User: The target is a post-transcriptional regulator from Bacillaceae.

Target sequence: MTVHLYEKYREDVAVVLSSKLDEFKVFDYDQVSEDDLWNFLLTKKWRKPREDVHIYEIVRDILSVKVSDFISFQTVEHLKGTDWFSDAGASELEELLKK

Starting antibody Fv, numbered sequentially along each chain: VH: QVQLQQSDAELVKPGASVKISCKASGYLGIDLFIHWVKQKPEQGLEWIGYILIELSIAKYNEKFKGKATLTADKSSSTAYMQLNSLTSEDSAVYFCKMEPLNYWGQGTTLTVSS VL: DIVMTQSQKFMSTSLGNRVSVTCKASQNIGSHVAWFQQKPGQSPKTLIYSASKRYSGVPDRFTGSGSGTDFTLTINNVQSEDLAEYFCQQDIGFYLTFGGGTKLEIK

In silico complex, binder last:
């Protein structure tokens, strides 16, 4: 397992992560853990990490996360675990698309 | 352009407090950190702490805890440093410095004289 | 805390010469080094960030190099306006530490 290059900054930005989670709660998304947010950042926001990153760039990225982008990510991750070619999967996809 | 404008020089008596301001203009990023730095003649540069303007989150050099208090006004992009219980050891030029971009303010000279 | 050491407090040179100002970090900081110029009575001015990247408007006779623990600011073709003190700085850990400075004198 390869540790993400930005993992070493997590403690330094913990207070910023907490502030973002508080923002999510204001928008009624209170079931989001710090691990969920961090995983979103590592896998979607920081797919191509840089060795010369500055911590203020990491803070900028955390503060710029929109609630809608994070929810879209979690929705897609749920869909990947579903067999959409079965009858149950087709029904579940139909429910998600009724927006 | 990006500028850091600091408040004017201060002459104060021992035991007083002073509040120095640093206004950022020309930068709108949510990632604006304002660092405060002390420079005494012949003693180099000493980091006091920072404040993240967006969240008003401050971190201090342990040496300056209790001496300095950092605050911010997000709407004006202005950082403040209050120095308490002033002594002659606090006489210095105080700079603010931003991150990103590493611009420096012009400095605020503080003179503490009996 | 990360200590930044500039072993040469003073340097003297002539116009047109090349000088190198050195800075050593007490631990590996990758490329997280900035260099500042401070002229007498003025605030610091950033020259170099990320060890080797020049700020816009900084003459290309200023170059930065190094990584890890050993860093160098090189001034080629020294000009009279380069009379100043030069500082290195680290920023890897959300706190700043500064080298003690190197005063450049021009004969």

Advisor: All structures and outcomes here are computed predictions, untested by experiment.

User: Heavy L55, in CDR-H2, rests against target V16, S19 and L63. Which is predicted to bind more tightly, the heavy L55→F variant or the starting design?

Advisor: The starting design, by a wide predicted margin, so it remains the working design. The variant cannot be placed reliably on the target. A rigid ring may fit this helical surface less easily than leucine.

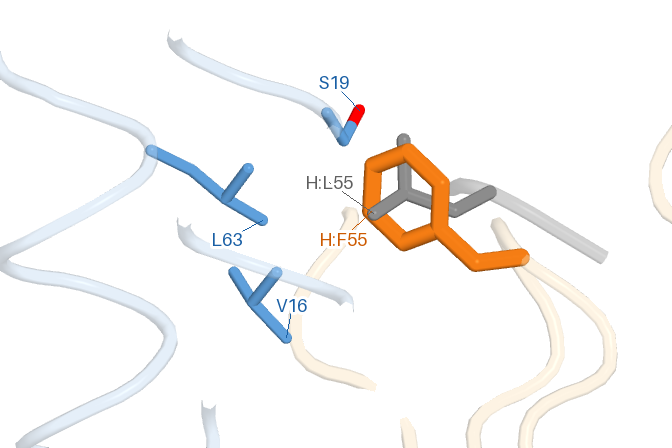
Heavy L55→F beside target V16, S19 and L63, with the old side chain gray, the new one orange and target residues blue. Throughout, dashed lines are the polar contacts of just the one model drawn; only those that persist from model to model count as bonds in the text.

User: Light F94, in CDR-L3, lies against target D12 and I55. Is light F94→S a good or bad idea for binding?

Advisor: A bad idea: predicted binding drops sharply, and the docking becomes uncertain. Serine is probably too small and polar to cover target I55 as the ring does.

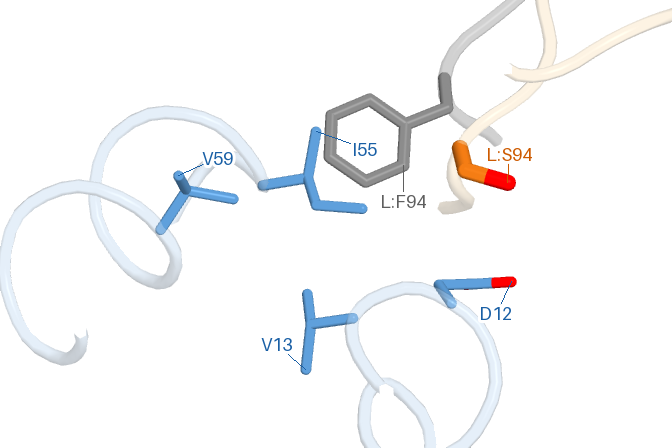
Light F94→S with target D12, V13, I55 and V59.

User: Light D91, in CDR-L3, only grazes target H54. Is light D91→S neutral?

Advisor: No, it is predicted to be very detrimental, with no dependable bound structure. So faint a contact hardly explains that, though the carboxylate may help orient the histidine or shape the loop.

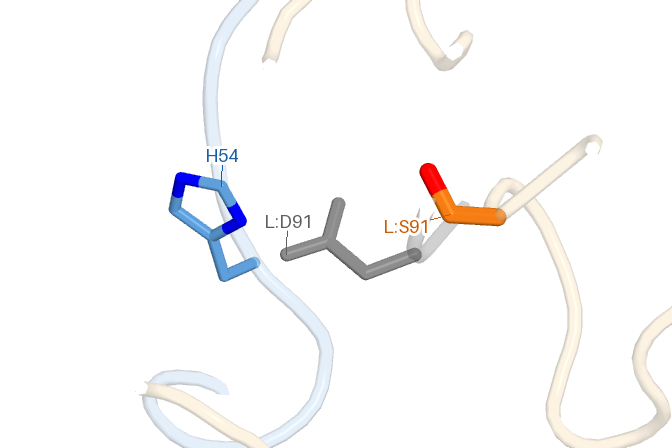
Light D91→S beside target H54.

User: Light H32, in CDR-L1, sits against target H54. With light H32→V, is binding predicted to drop?

Advisor: Yes, steeply, and valine's contacts cannot be assigned. The site may need histidine's flat ring or its ability to hydrogen-bond, and valine has neither.

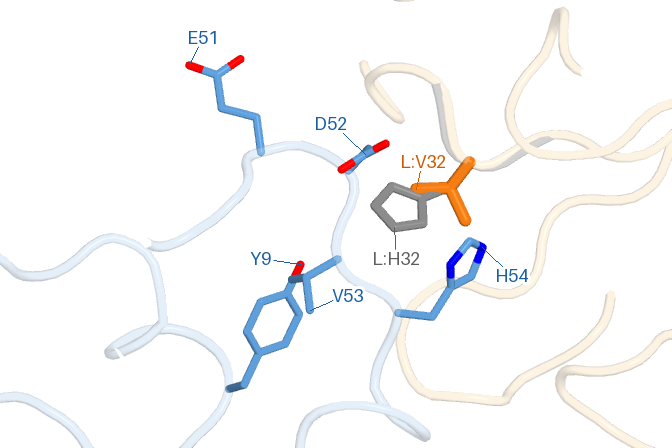
Light H32→V overlaid on the working design's pose, with target Y9, E51, D52, V53 and H54.

User: Heavy D31, in CDR-H1, touches target R60 and forms a salt bridge with it. Is the heavy D31→W variant a stronger predicted binder than the working design?

Advisor: No, it is modelled as far weaker, with no clear binding mode. Tryptophan removes the charge that pairs with arginine, a likely cost, and adds considerable bulk.

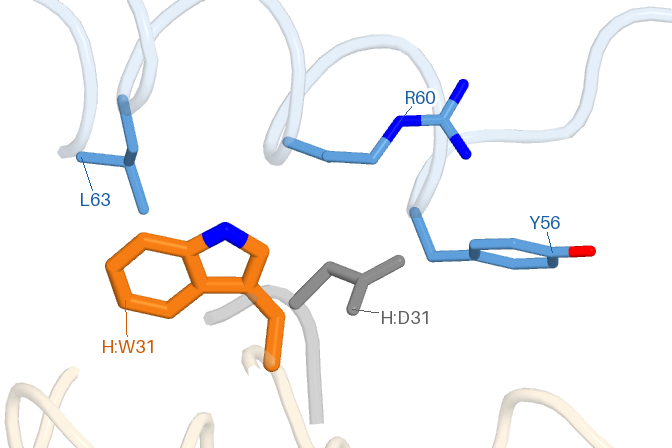
Heavy D31→W with target Y56, R60 and L63.

User: Heavy E54, in CDR-H2, leans on target L63. Between heavy E54→T and the working design, which should bind more tightly?

Advisor: The prediction strongly favors the working design and leaves the variant's placement in doubt. Glutamate's methylene groups can lie along a leucine, and the shorter, branched threonine may not reach.

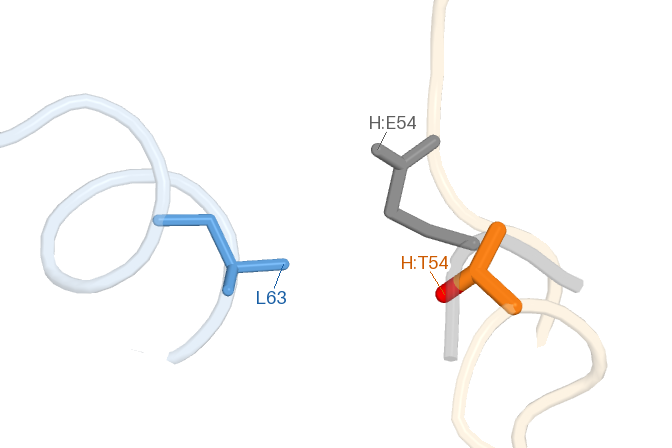
Heavy E54→T beside target L63.

User: Heavy P100, in CDR-H3, meets target Y56. Heavy P100→Y: good idea or bad?

Advisor: Bad, with a large fall in computed binding and no trustworthy complex. Proline stiffens a loop and sits well against aromatic rings, so tyrosine could both loosen the loop and crowd the site.

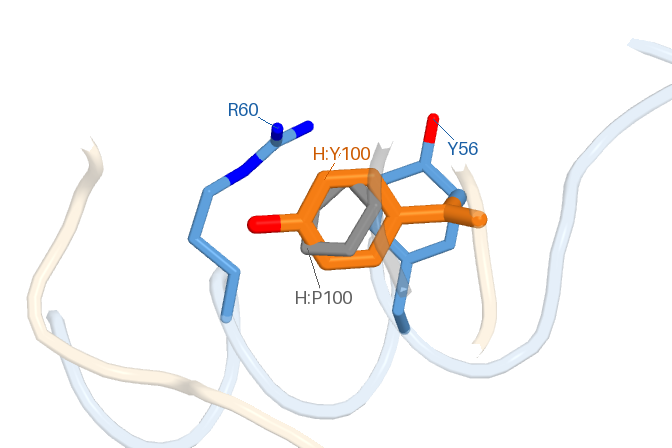
Heavy P100→Y with target Y56 and R60.

User: Back to light F94 and its contacts with target D12 and I55. Is light F94→T a neutral replacement?

Advisor: No, predicted binding suffers badly, and the pose is unreliable. Threonine's extra methyl group does not rescue what serine loses, suggesting that this position needs a large nonpolar surface.

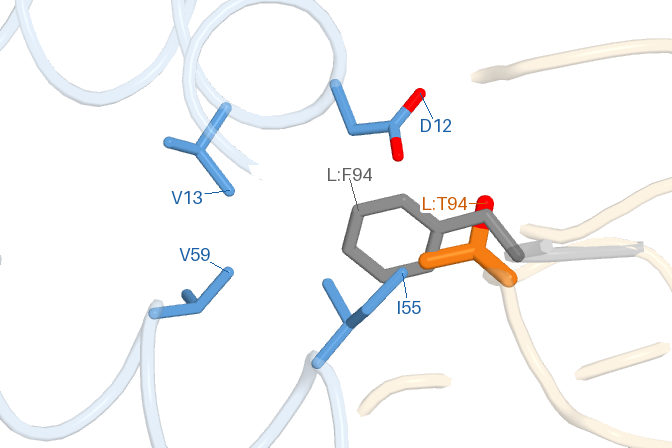
Light F94→T overlaid on the working design's pose, with target D12, V13, I55 and V59.

User: Heavy L52, in CDR-H2, contacts target V59. Assuming heavy L52→D, is binding expected to fall?

Advisor: Yes, it is expected to fall a long way. No convincing bound arrangement emerges. Burying a carboxylate against valine would probably strip away its water without supplying a polar partner.

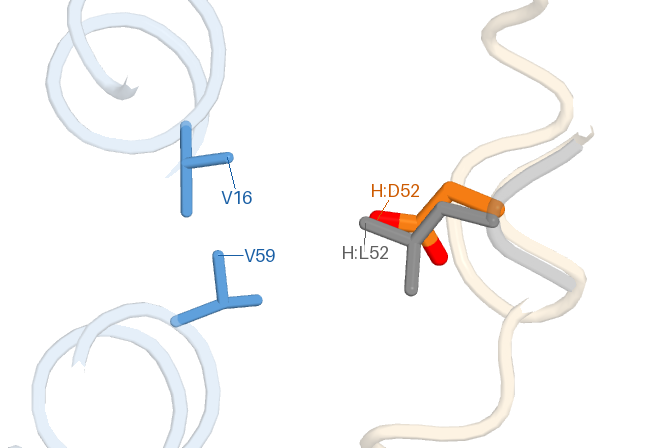
Heavy L52→D overlaid on the working design's pose, with target V16 and V59.

User: Light H32 still adjoins target H54. Does light H32→L make a stronger predicted binder?

Advisor: No, the prediction is much weaker, with the docking unresolved. Both valine and leucine fare poorly, which suggests that an aliphatic side chain cannot stand in for the polar ring.

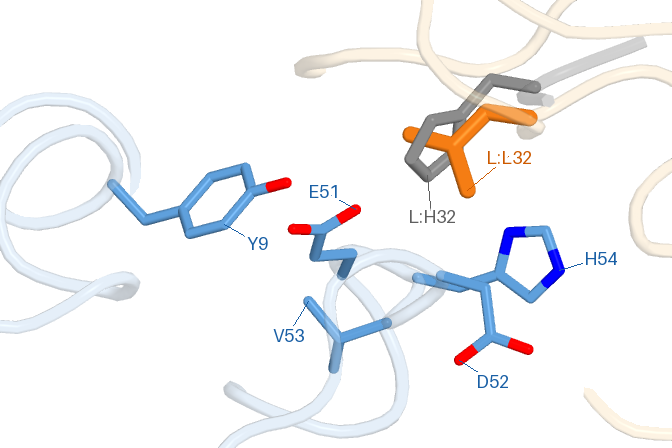
Light H32→L with target Y9, E51, D52, V53 and H54.

User: Heavy D31→T replaces the aspartate paired with target R60. Which is modelled as tighter, this variant or the working design?

Advisor: The working design, by a large computed margin. The variant's contacts are uncertain. Since small threonine and bulky tryptophan both do badly, the missing charge is a likelier cause than size.

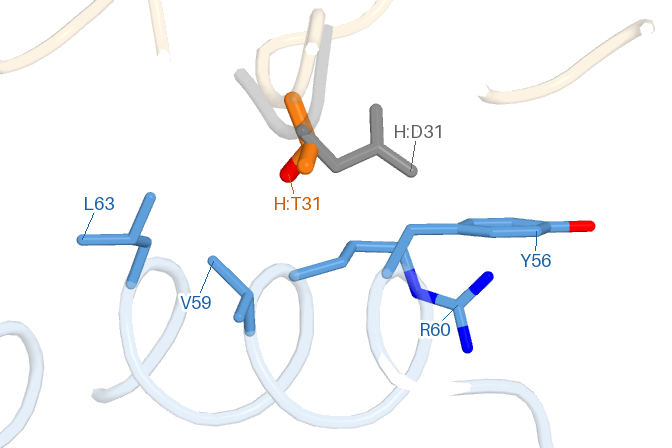
Heavy D31→T with target Y56, V59, R60 and L63.

User: Heavy I57, in CDR-H2, rests on target V15. Is heavy I57→R a good idea?

Advisor: No, predicted affinity falls heavily, and the antibody has no well-defined position. Long, charged arginine is probably a poor match for this small hydrophobic contact.

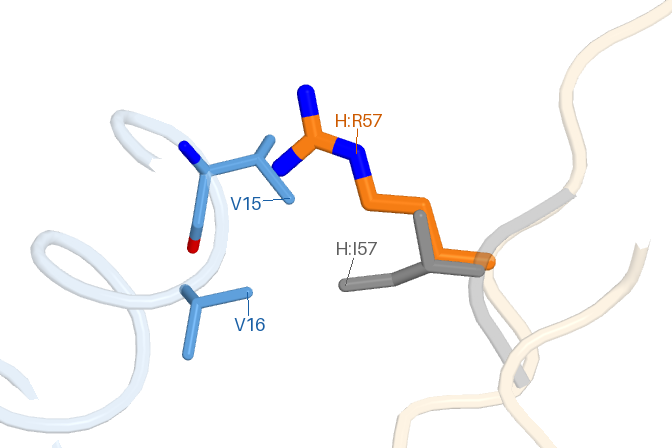
Heavy I57→R overlaid on the working design's pose, with target V15 and V16.

User: Light I92, in CDR-L3, just brushes target Y9. Is light I92→Y neutral for binding?

Advisor: No, it is predicted to be beneficial, and it joins the working design. The tyrosine lies against target K8 and hydrogen-bonds to it. Elsewhere, heavy F33 and heavy Y50 gain contact with target I55, and the backbone of light S31 gains a hydrogen bond to target E51. Tyrosine's reach and hydroxyl plausibly add an anchor that helps both chains settle onto the target.

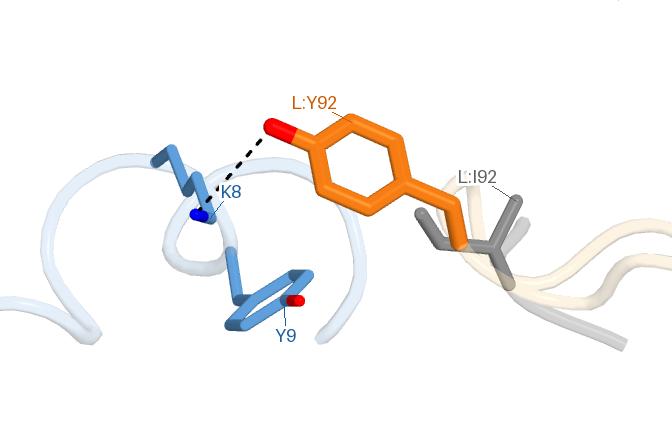
Light I92→Y with target K8 and Y9.

User: Heavy Y50, in CDR-H2, now touches target I55. If heavy Y50→W is introduced, does predicted binding drop?

Advisor: Yes, it is predicted to drop greatly, so tyrosine stays. The modelled complex is too uncertain to read contacts from, but the wider indole may not fit beside target I55.

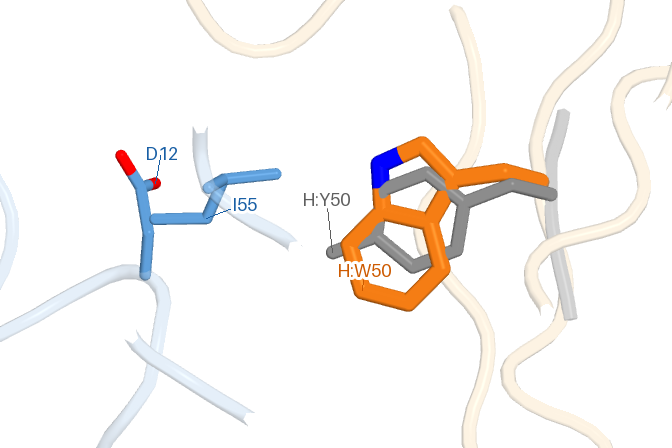
Heavy Y50→W with target D12 and I55.

User: Heavy I30, in CDR-H1, sits against target L63. Is the heavy I30→E variant expected to bind more strongly than the working design?

Advisor: Yes, it is predicted to be stronger, and the replacement is kept alongside light I92→Y. The glutamate only skims target V59 and L63, so its contacts do not explain the gain. It may suit an exposed position better, or benefit from the positive charge of nearby target R60, although no salt bridge appears.

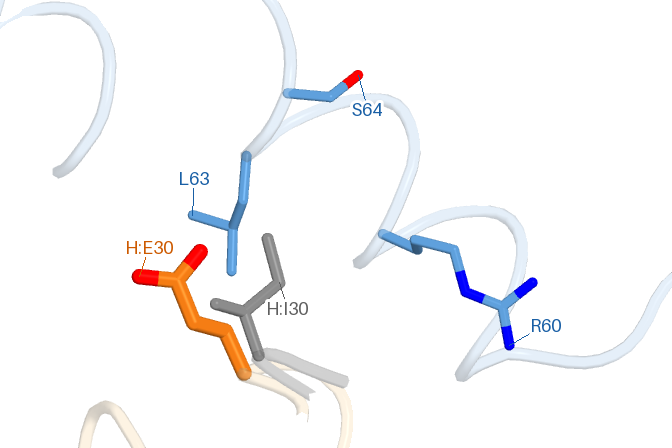
Heavy I30→E with target R60, L63 and S64.

User: In this working design, heavy L55 touches target V16 and S19. Which is predicted to bind more tightly now, heavy L55→F or the working design?

Advisor: The working design; the variant is predicted to be weaker, so leucine stays. Here phenylalanine has a defined position, against target V15, V16, S19 and L63. Heavy D31 also picks up target V59, and light F94 picks up target K8. However, heavy Y50 loses target I55, and light Y92 loses both its packing and its hydrogen bond with target K8. The ring may shift the whole antibody, gaining local contacts at the cost of more useful ones elsewhere.

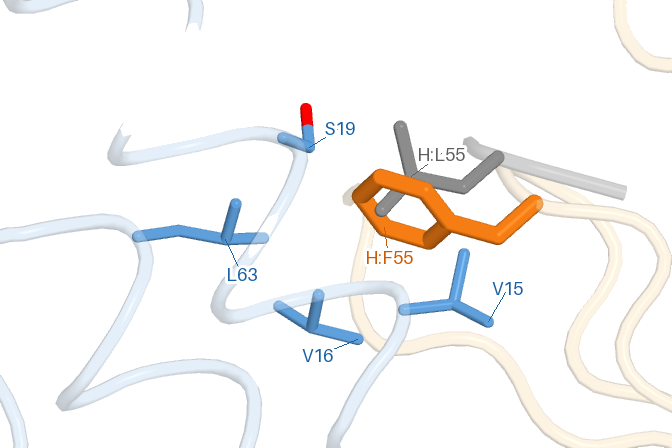
Heavy L55→F with target V15, V16, S19 and L63.

User: Which design comes out best overall?

Advisor: The one with heavy I30→E / light I92→Y. It is predicted to bind far better than the start, and its interface is modelled with confidence.

Its sequence: VH: QVQLQQSDAELVKPGASVKISCKASGYLGEDLFIHWVKQKPEQGLEWIGYILIELSIAKYNEKFKGKATLTADKSSSTAYMQLNSLTSEDSAVYFCKMEPLNYWGQGTTLTVSS VL: DIVMTQSQKFMSTSLGNRVSVTCKASQNIGSHVAWFQQKPGQSPKTLIYSASKRYSGVPDRFTGSGSGTDFTLTINNVQSEDLAEYFCQQDYGFYLTFGGGTKLEIK

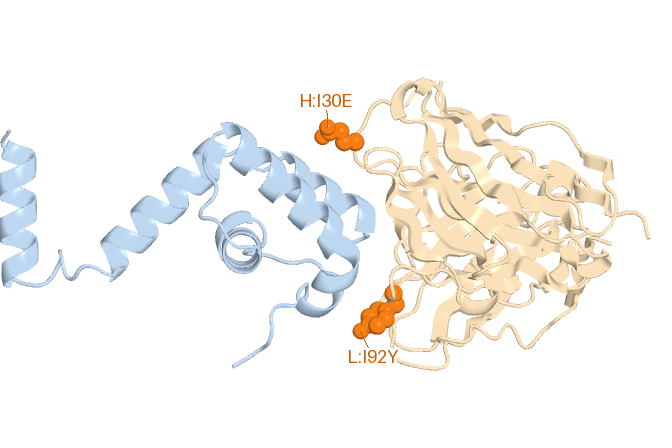
The whole final complex, with the target pale blue, the binder pale orange, and heavy E30 and light Y92 as orange spheres.

User: What does this target want from a binder?

Advisor: The predictions favor a closely fitted, largely hydrophobic core against the target's helices. Heavy F33 covers target I55, Y56 and V59, supported by heavy Y50 on I55, heavy L52 on V59, and heavy E99 and P100 on Y56. Heavy L55 and I57 supply aliphatic side chains for target V15, V16 and S19. Light F94 provides a large ring among target Y9, D12, H54, I55 and I58.

Around that core, they favor matched polar partners. Salt bridges join heavy D31 to target R60, heavy K59 to target D12, and light K53 to target D52. Hydrogen bonds link light S31 and H32 to target E51, light S50 to target D52, light D91 to target H54, and light Y92 to target K8. Some of these positions are never varied, so their roles rest on the modelled structure alone. At heavy position 30, glutamate is preferred to isoleucine despite making little contact.

They disfavor charge at heavy L52 or I57, larger rings at heavy Y50, L55 or P100, and small polar residues at light F94. They also argue against aliphatic replacements for light H32 and against giving up the acids at heavy D31, heavy E54 or light D91. Extra contacts at one position appear worthwhile only when the rest of the interface keeps its fit.